Two neighboring tyrosines, one in a helix and the next in a loop, give the site its character: broad aromatic rings set among charged side chains. They belong to a HEPN domain-containing protein known from marine sediment metagenome sequence, and the stretch used here may be one domain of it. The binder is a nanobody, a single antibody domain that usually meets its target through three loops, CDR1, CDR2 and CDR3. Every structure and every outcome below was computed from modeled complexes; none was measured.

Target sequence: MMVDNNKNEFNRWFSQAKHDYKVAKDNLDLKNYDWVCFQSQQSTEKALKAFLFLKGERGLITHSIFNLLNFCKKIEPDFSKLSKIKKLDQYYIAARYPNGLPDNIPCEYYSREDAEECLNYAGQTISLIENLTK

Starting binder sequence: DVQLQASGGGSVQAGGSLRLSCVASQNLDDFFVIGWYRQVPGSQRERVALIFARRARYAGSVEGRFTISRDNAKNSIYLQMNNLKPEDSAVYYCRARGYSEYWGQGTQVTVSS

Modelled complex:
């Protein structure tokens, strides 16, 4: 049987997505709510990219959850159930300013509720993709 | 390009109130952070109030006295400022940040003793 490079890319990226999800959960217990939100965004981005690689898409340079979700919805309508996950985009944008100047959102502005919502979005994304790829 | 037009500044005695308005040229849902900052000459611009993750957050010096709000139908951001103190005197700037960052032109607030 020929090697399926799409499956290999899926496995690589989806494993990374699950790892980021686990780290986000650990940071929730440590009350690092800003990191939970960022890592949930990263987990979701990698999970969506994994699905698209499985389906043969290449050249996915965007970090936008909104754009990646739209690509996924064109292939699999069940992704419309995840419309709210695009809100994770705000946490990737916050991380793009590495110098931490006055525009950074202070860590104390992140609540446990924010972190739990982010983690829930990542969990929903992983679960949907697991169900679609069994 | 996004434009932000700030208004509502003025002079008021201590204990008074003012309401600042900021009109954006596009839908506020396009932004991840919207808020108000202020600057006194010779100082850095400081954060006053912002809406982030659908929640309002305030600098400690204004908490309980200021309220930030938004009206998506009017593309407008508001800052209700109550019980004003002389130390609240500054130029107030509205800000909207999505993938790019935009600032209003500022509106002067002057609180006299």
């Amino acid at each position: 049987m020929m090697v399926d490079n799409n499956k290999n890319e899926f496995n690589r990226w989806f494993s990374q997505a699950k790892h980021d999800y686990k780290v986000a959960k650990d940071n929730l217990d440590l009350k690092n709510y800003d990191w939970v939100c960022f890592q949930s965004q990263q987990s979701t981005e990698k999970a969506l990219k994994a699905f698209l690689f499985l389906k043969g898409e290449r050249g996915l340079i965007t970090h936008s959850i909104f754009n990646l979700l739209n690509f996924c919805k064109k292939i699999e309508p069940d992704f419309s159930k995840l419309s709210k996950i695009k809100k994770l985009d705000q946490y990737y944008i916050a991380a793009r300013y590495p110098n931490g100047l006055p525009d950074n959102i202070p860590c104390e502005y992140y609540s446990r509720e924010d972190a739990e919502e982010c983690l829930n979005y990542a969990g929903q994304t992983i679960s949907l993709i697991e169900n679609l790829t069994k | 390009d996004v434009q932000l037009q700030a208004s509502g500044g003025g002079s008021v005695q201590a204990g008074g109130s003012l309401r600042l308005s900021c009109v954006a040229s596009q839908n506020l849902d396009d932004f991840f952070v919207i808020g108000w900052y202020r600057q006194v000459p010779g100082s850095q611009r400081e954060r006053v109030a912002l809406i982030f993750a659908r929640r309002a957050r305030y600098a400690g010096s204004v908490e309980g006295r200021f309220t930030i709000s938004r009206d998506n139908a009017k593309n407008s951001i508001y800052l209700q400022m109550n019980n004003l103190k002389p130390e609240d005197s500054a130029v107030y700037y509205c800000r909207a940040r999505g993938y790019s960052e935009y600032w209003g032109q500022g509106t002067q607030v002057t609180v006299s003793s």

Both chains are numbered straight along the sequence shown, not by an antibody scheme. On the target, the tyrosines are Tyr109 and Tyr110. Around them lie Tyr91, Ile93 and Ala94, the basic pair Lys86 and Lys87, and the acids Asp89, Asp103, Asp114 and Glu117. Edits were made to the best design so far, called the template, which at first was the starting binder.

Trial 1 made the edits A53Y and R54T in CDR2. The complex formed by the target and the binder bearing A53Y and R54T is likely looser than with the template, so the template stayed as it was. Tyr53 put a large aromatic ring where there had been a methyl group, and Thr54 gave up a positive charge. The model could not place either the template or the variant reliably on the target, so no contact explains the drop, and the two edits cannot be separated.

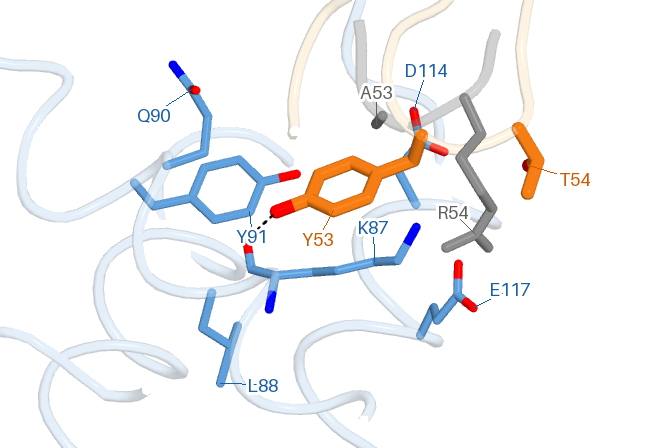
Close-up of A53Y and R54T, with the old side chains in gray, the new ones in orange and target residues in blue, including Lys87, Tyr91, Asp114 and Glu117. Dashes in these pictures mark polar contacts in a single prediction; the discussion ignores those that don't recur across predictions.

Trial 2 made the edits R55G and R57V, also in CDR2. Following R55G and R57V, the binder–target complex was predicted to show impaired binding, and the template was kept. Two arginines went at once: Gly55 has no side chain at all, and Val57 is short and uncharged. The loss of positive charge near an acidic target may have contributed, but neither pose was dependable enough to show which contacts changed.

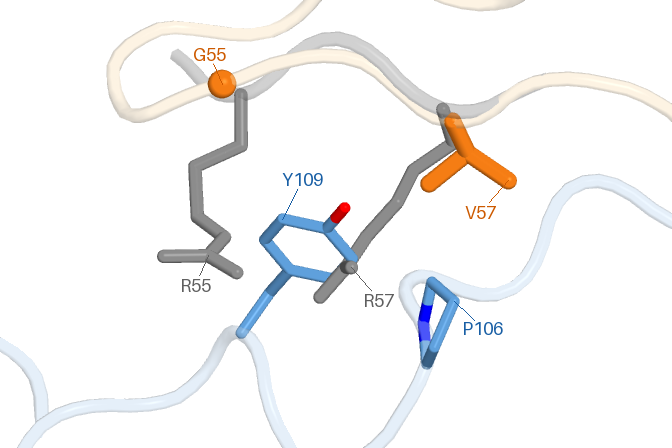
Close-up of R57V and R55G, the old binder laid onto the new pose, with target residues Pro106 and Tyr109.

Trial 3 made the edits R57F in CDR2 and G98I in CDR3. The variant carrying R57F and G98I behaved, by prediction, as a compromised binder, and the template did not change. Phe57 swapped charge for an aromatic ring, while Ile98 put a branched side chain where glycine had left open space. Again the placement was uncertain on both sides of the comparison, so the result cannot be assigned to either position.

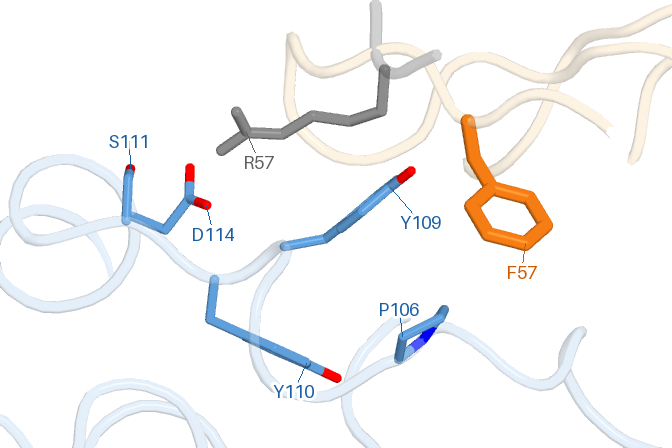
Close-up of R57F, with target residues Pro106, Tyr109, Tyr110, Ser111 and Asp114.

Trial 4 made the edits F32M in CDR1 and L50A at the start of CDR2. Flag on F32M and L50A: possible affinity loss, as predicted, and the template stood. Met32 was still hydrophobic but had lost the flat ring, and Ala50 was much smaller than leucine. A reduced hydrophobic surface is a reasonable suspicion, though with no reliable pose it stays a suspicion.

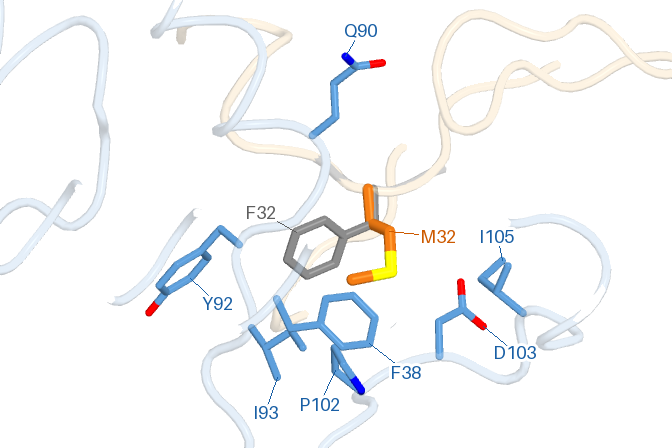
Close-up of F32M, the old binder laid onto the new pose, with target residues including Gln90, Ile93, Asp103 and Ile105.

Trial 5 made a single edit, F52M, in CDR2. The complex formed by the target and the binder bearing F52M is likely looser than with the template, which was therefore retained. With one edit, the predicted loss belongs to this position: methionine kept the hydrophobic character but not the aromatic ring. What phenylalanine had been touching could not yet be read from the models.

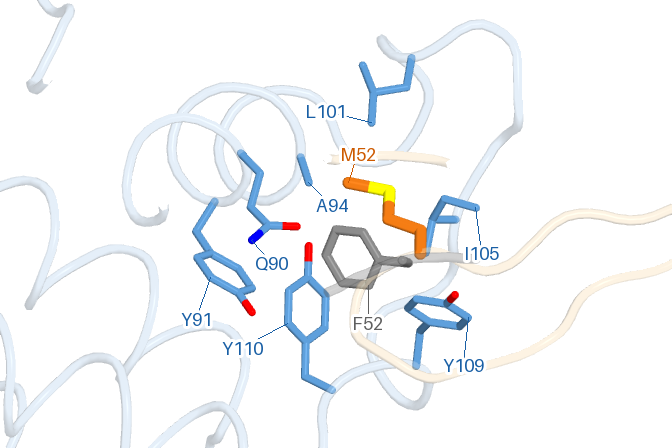
Close-up of F52M, with target residues including Tyr91, Ala94, Ile105, Tyr109 and Tyr110.

Trial 6 made the edit R55K in CDR2. Following R55K, the binder–target complex was predicted to show impaired binding, and the template was unchanged. This was a mild substitution on paper, since lysine keeps the positive charge. Arginine's broader head group can form more hydrogen bonds than lysine's, which may be why charge alone did not suffice, but no dependable contacts were available to test that.

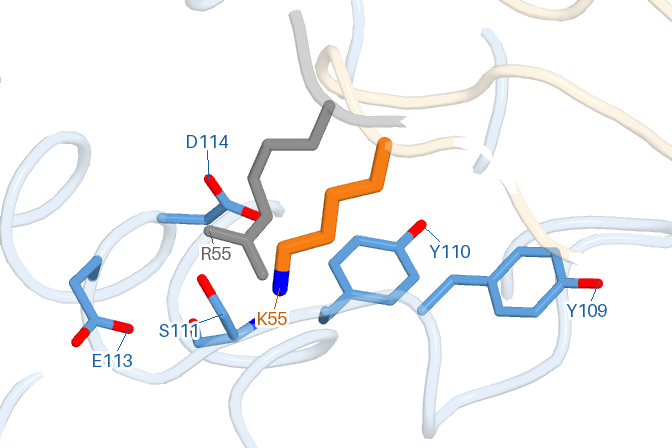
Close-up of R55K, with target residues including Tyr109, Tyr110, Ser111 and Asp114.

Trial 7 made the edits F31E and V33I in CDR1. The variant carrying F31E and V33I behaved, by prediction, as a greatly improved binder, and both edits were carried forward into a new template. The model now placed the binder with confidence. Glu31 lay against the target's Lys86 and Asp89, and Ile33 rested on Gln90, Ile93 and Ala94. A negative side chain suits a basic neighbor such as Lys86, and the larger aliphatic Ile33 suits Ile93 and Ala94; that is an inference, and the pair does not reveal how much each edit gave.

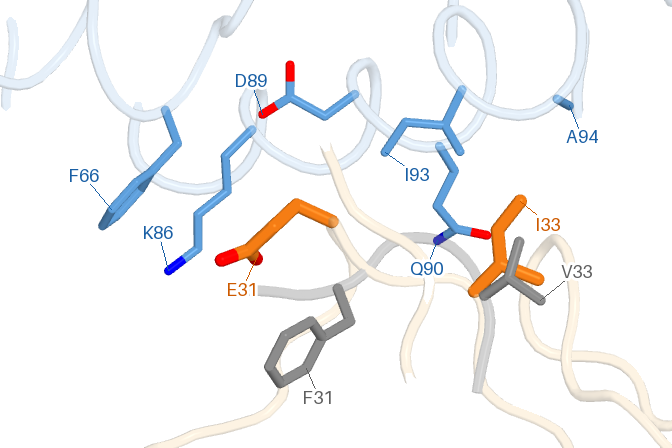
Close-up of F31E and V33I, the old binder laid onto the new pose, with target residues including Lys86, Asp89, Gln90, Ile93 and Ala94.

Trial 8 made the edits F52Y and R55Y in CDR2. Flag on F52Y and R55Y: possible affinity loss, predicted to be large, so the template from trial 7 remained. In that template Phe52 sat among Tyr91, Ala94, Ile105, Tyr109 and Tyr110, while the Arg55 side chain hydrogen-bonded to the backbone of Tyr109 and formed a salt bridge with Asp114. The variant had no dependable placement. Tyr55 cannot supply the positive charge that Asp114 had been paired with, a likely part of the loss, though Tyr52 may have added to it.

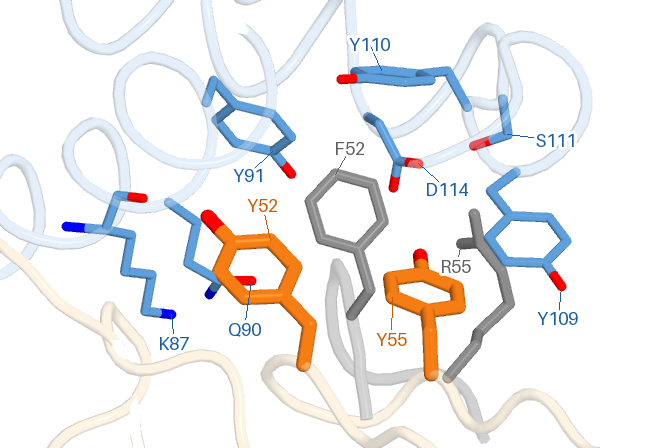
Close-up of F52Y and R55Y, the variant laid onto the earlier design's pose, with target residues including Tyr91, Tyr109, Tyr110 and Asp114.

Trial 9 made the edits F52Q in CDR2 and R95S in CDR3. The complex formed by the target and the binder bearing F52Q and R95S is likely far looser than with the template, which was kept. Phe52 had filled the same largely hydrophobic patch, and Arg95 had held a salt bridge with Asp103. Gln52 is polar and Ser95 is uncharged, so both contacts were put at risk together. The model lost its confident placement, and the trial does not say which edit cost more.

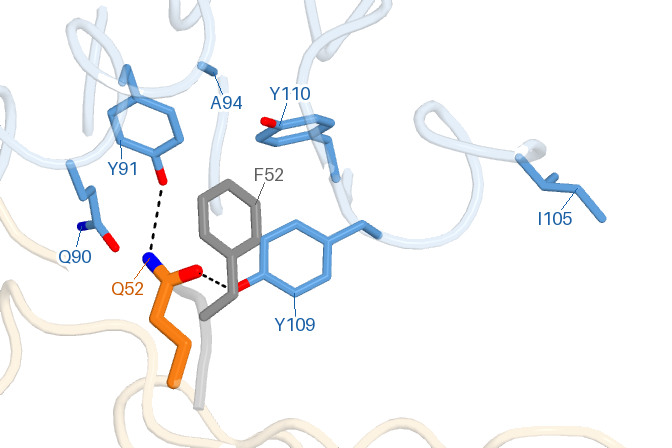
Close-up of F52Q, with target residues including Tyr91, Ala94, Ile105, Tyr109 and Tyr110.

Trial 10 made the edit F32W in CDR1. Following F32W, the binder–target complex was predicted to show improved binding, and Trp32 was carried forward into the template. The contacts do not explain why. Phe32 had only grazed Gln90, Trp32 made no steady contact of its own, and the salt bridge between the binder's Asp30 and the target's Lys87 disappeared. The larger aromatic ring may help to hold the loop in shape, but the contact record cannot confirm it.

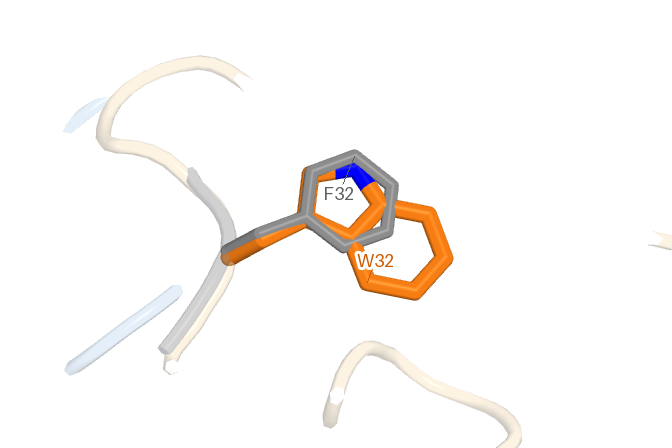
Close-up of F32W, with no target residue close enough to be drawn.

Trial 11 made the edits E31F and W32F, which returned both CDR1 positions to their starting residues while leaving Ile33 in place. The variant carrying E31F and W32F behaved, by prediction, as a severely compromised binder, and the template stayed. Glu31 had been lying along Lys86 and forming a salt bridge with it, whereas Trp32 had no steady target contact. The confident pose vanished. Phe31 cannot replace a negative charge beside a lysine, which is a probable reason, though this trial alone does not separate the two reversals.

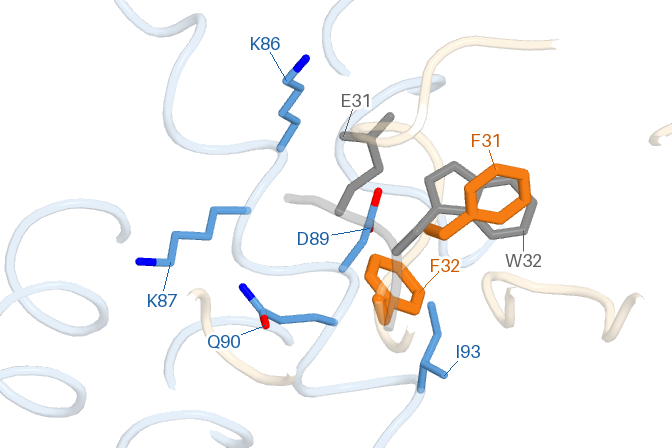
Close-up of E31F and W32F, the variant laid onto the earlier design's pose, with target residues including Lys86, Lys87, Asp89 and Gln90.

Trial 12 made the edits I34V in CDR1 and Y99F in CDR3. Flag on I34V and Y99F: possible affinity gain, as predicted, and both were carried forward. Tyr99 had nestled against His63, Ser64, Asp89, Tyr92 and Ile93, with side-chain hydrogen bonds to Asp89 and to the backbone of His63. Phe99 gave up those two bonds but kept the whole set of packing partners, along with its own backbone's hydrogen bond to Arg96. This suggests that the ring matters more here than the hydroxyl. Position 34 touched nothing steadily before or after, so its share is unknown. Nearby, the backbones of Glu31 and Trp32 gained hydrogen bonds to Gln90, while the Glu31 salt bridge with Lys86 was lost.

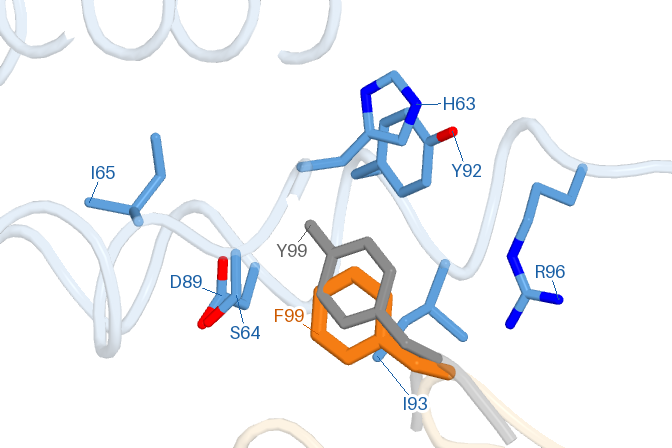
Close-up of Y99F, with target residues including His63, Ser64, Asp89, Tyr92, Ile93 and Arg96.

Trial 13 made the edit W32F in CDR1, this time alone. The complex formed by the target and the binder bearing W32F is likely looser than with the template, so Trp32 was retained. The backbone hydrogen bond from position 32 to Gln90 went, as did the one from Glu31 to Gln90, and Glu31 no longer lay against Lys86 and Lys87. Arg97 gained contacts with the target's Tyr97 and Asp103. Trp32 may therefore matter mostly by supporting its neighbor Glu31. The predicted drop was also smaller than in trial 11, which hints that Glu31 carried much of that earlier loss, although the templates differed.

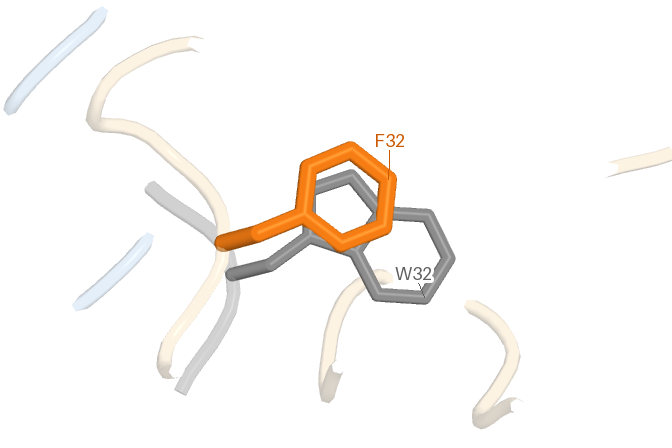
Close-up of W32F, with no target residue close enough to be drawn.

Trial 14 made the edits R54G and R57K in CDR2. Following R54G and R57K, the binder–target complex was predicted to show essentially unchanged binding, and the template was not replaced. Arg54 had formed a salt bridge with Glu117 but also sat near the like-charged Lys87; Gly54 did little more than brush Gln90. Lys57 still rested on Tyr109, without the side-chain hydrogen bond that Arg57 had made to that residue's backbone. Arg54's attraction and repulsion may roughly have cancelled, which would make its loss cheap.

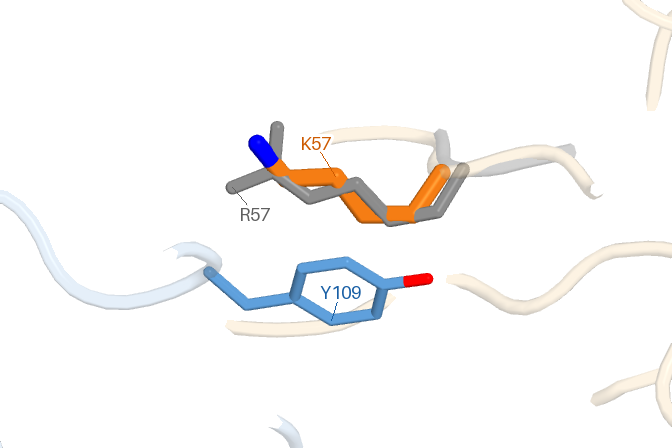
Close-up of R57K, with target residue Tyr109.

Trial 15 made the edit E101Q in CDR3. The variant carrying E101Q behaved, by prediction, as a binder about equivalent to the template, which was kept. Glu101 had only a fringe contact with Pro98, and Gln101 had much the same, reaching Asn99 as well. Neither target residue is charged, so removing the negative charge plausibly mattered little. Backbone hydrogen bonds from Trp32 to Gln90 and from Gly98 to Arg96 were absent in this model, with no clear predicted penalty.

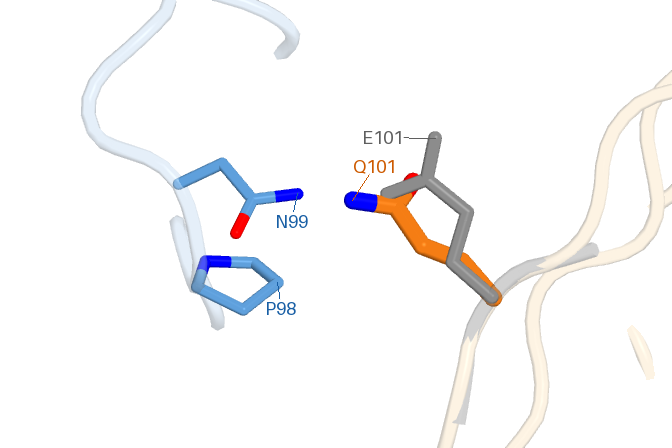
Close-up of E101Q, with target residues Pro98 and Asn99.

Trial 16 made the edits D29V in CDR1 and R55W in CDR2. Flag on D29V and R55W: possible affinity loss, predicted to be large, and the template held. Asp29 had formed a salt bridge with Lys86, and Arg55 had kept its bond to the Tyr109 backbone and its salt bridge with Asp114. Val29 and Trp55 are both uncharged, so two charge pairings were given up together. The confident placement went with them, and the trial cannot divide the blame.

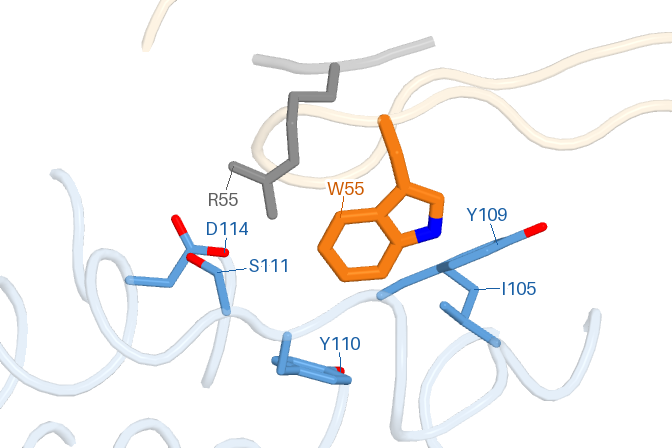
Close-up of R55W, with target residues including Ile105, Tyr109, Tyr110 and Asp114.

Trial 17 made the edit A53P in CDR2. The complex formed by the target and the binder bearing A53P is likely little different from that of the template, which was retained. Ala53 had made a backbone hydrogen bond to Gln90. Pro53 lost it but settled against Tyr91, and that new hydrophobic contact may have paid for the missing bond. The backbone bonds from Glu31 and Trp32 to Gln90 were lost too, while Glu31 found a new contact with Gln90.

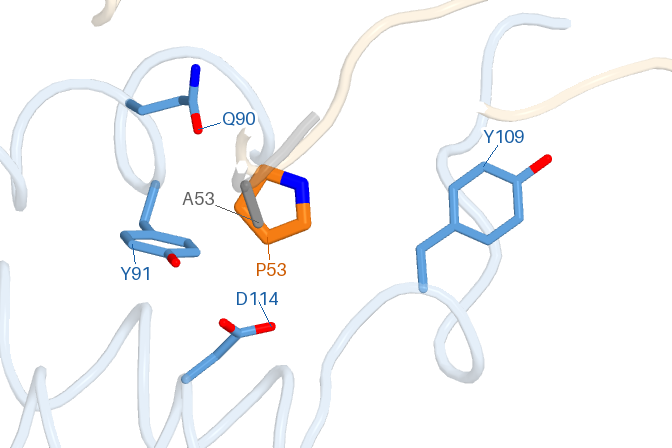
Close-up of A53P, with target residues Gln90, Tyr91, Tyr109 and Asp114.

Trial 18 made the edits R57K in CDR2 and F99A in CDR3. Following R57K and F99A, the binder–target complex was predicted to show impaired binding, and the template was left alone. Lys57 again kept its contact with Tyr109 and lost the hydrogen bond. Ala99 kept only the backbone bond to Arg96; every contact its ring had made with His63, Ser64, Asp89, Tyr92 and Ile93 was gone. Since R57K had appeared in trial 14 without a clear penalty, the missing ring is the likelier cause, though not an isolated one.

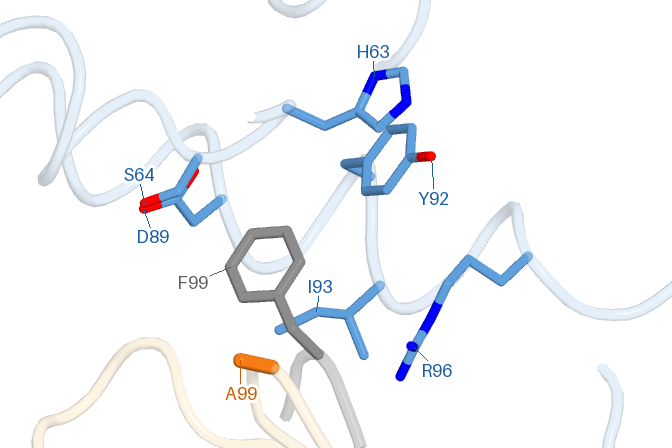
Close-up of F99A, with target residues including His63, Ser64, Asp89, Tyr92, Ile93 and Arg96.

The best design overall was thus the template set in trial 12, carrying F31E, F32W, V33I, I34V and Y99F. It was predicted to bind far better than the starting binder, with a confidently modeled interface.

Final binder sequence: DVQLQASGGGSVQAGGSLRLSCVASQNLDDEWIVGWYRQVPGSQRERVALIFARRARYAGSVEGRFTISRDNAKNSIYLQMNNLKPEDSAVYYCRARGFSEYWGQGTQVTVSS

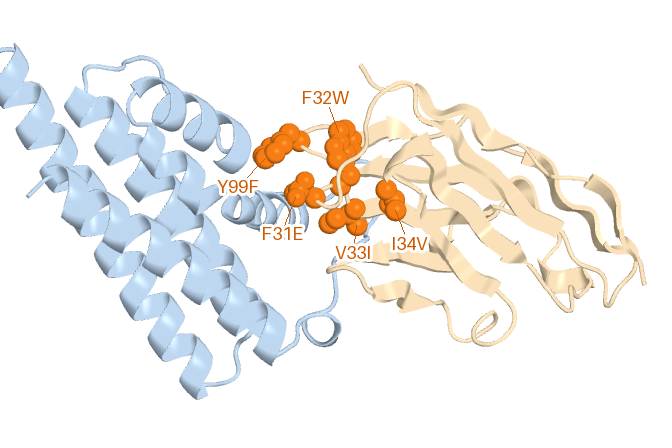
The whole final complex, with the target in pale blue, the binder in pale orange and the side chains that differ from the start as orange spheres.

Taken together, the predictions favor a binder that matches this target's charges at the edges and fills its hydrophobic and aromatic surface between them. Beside Lys86 and Lys87, CDR1 wants acidic side chains: Glu31, with Asp29 pairing to Lys86. Position 33 appears to suit a medium-sized aliphatic residue, and isoleucine fits against Ile93 and Ala94, though it was only tested together with F31E. Position 32 favors tryptophan over phenylalanine, apparently for its effect on the loop rather than for direct contact.

In CDR2, position 52 wants phenylalanine against Tyr91, Ala94, Ile105, Tyr109 and Tyr110. Methionine alone was predicted to be worse, and tyrosine and glutamine each fared badly alongside a second edit. Position 55 wants arginine for Asp114 and the Tyr109 backbone; even lysine was predicted to weaken binding, and every other replacement tried there came within a losing pair. Position 57 seems to accept lysine, while valine and phenylalanine appeared only in losing pairs. Positions 53 and 54 look more forgiving, since A53P and the pair containing R54G cost little, yet A53Y with R54T was predicted to be worse.

In CDR3, position 99 favors an aromatic ring among His63, Tyr92 and Ile93, and phenylalanine may suit it better than tyrosine. Arg95 is worth keeping opposite Asp103, where the framework residue Arg47 also forms a salt bridge, but its value was never tested alone. Position 101 sits at the fringe and tolerates the loss of its charge. The main things to avoid are uncharged residues in place of Arg55, a polar side chain at position 52, and a small one at position 99.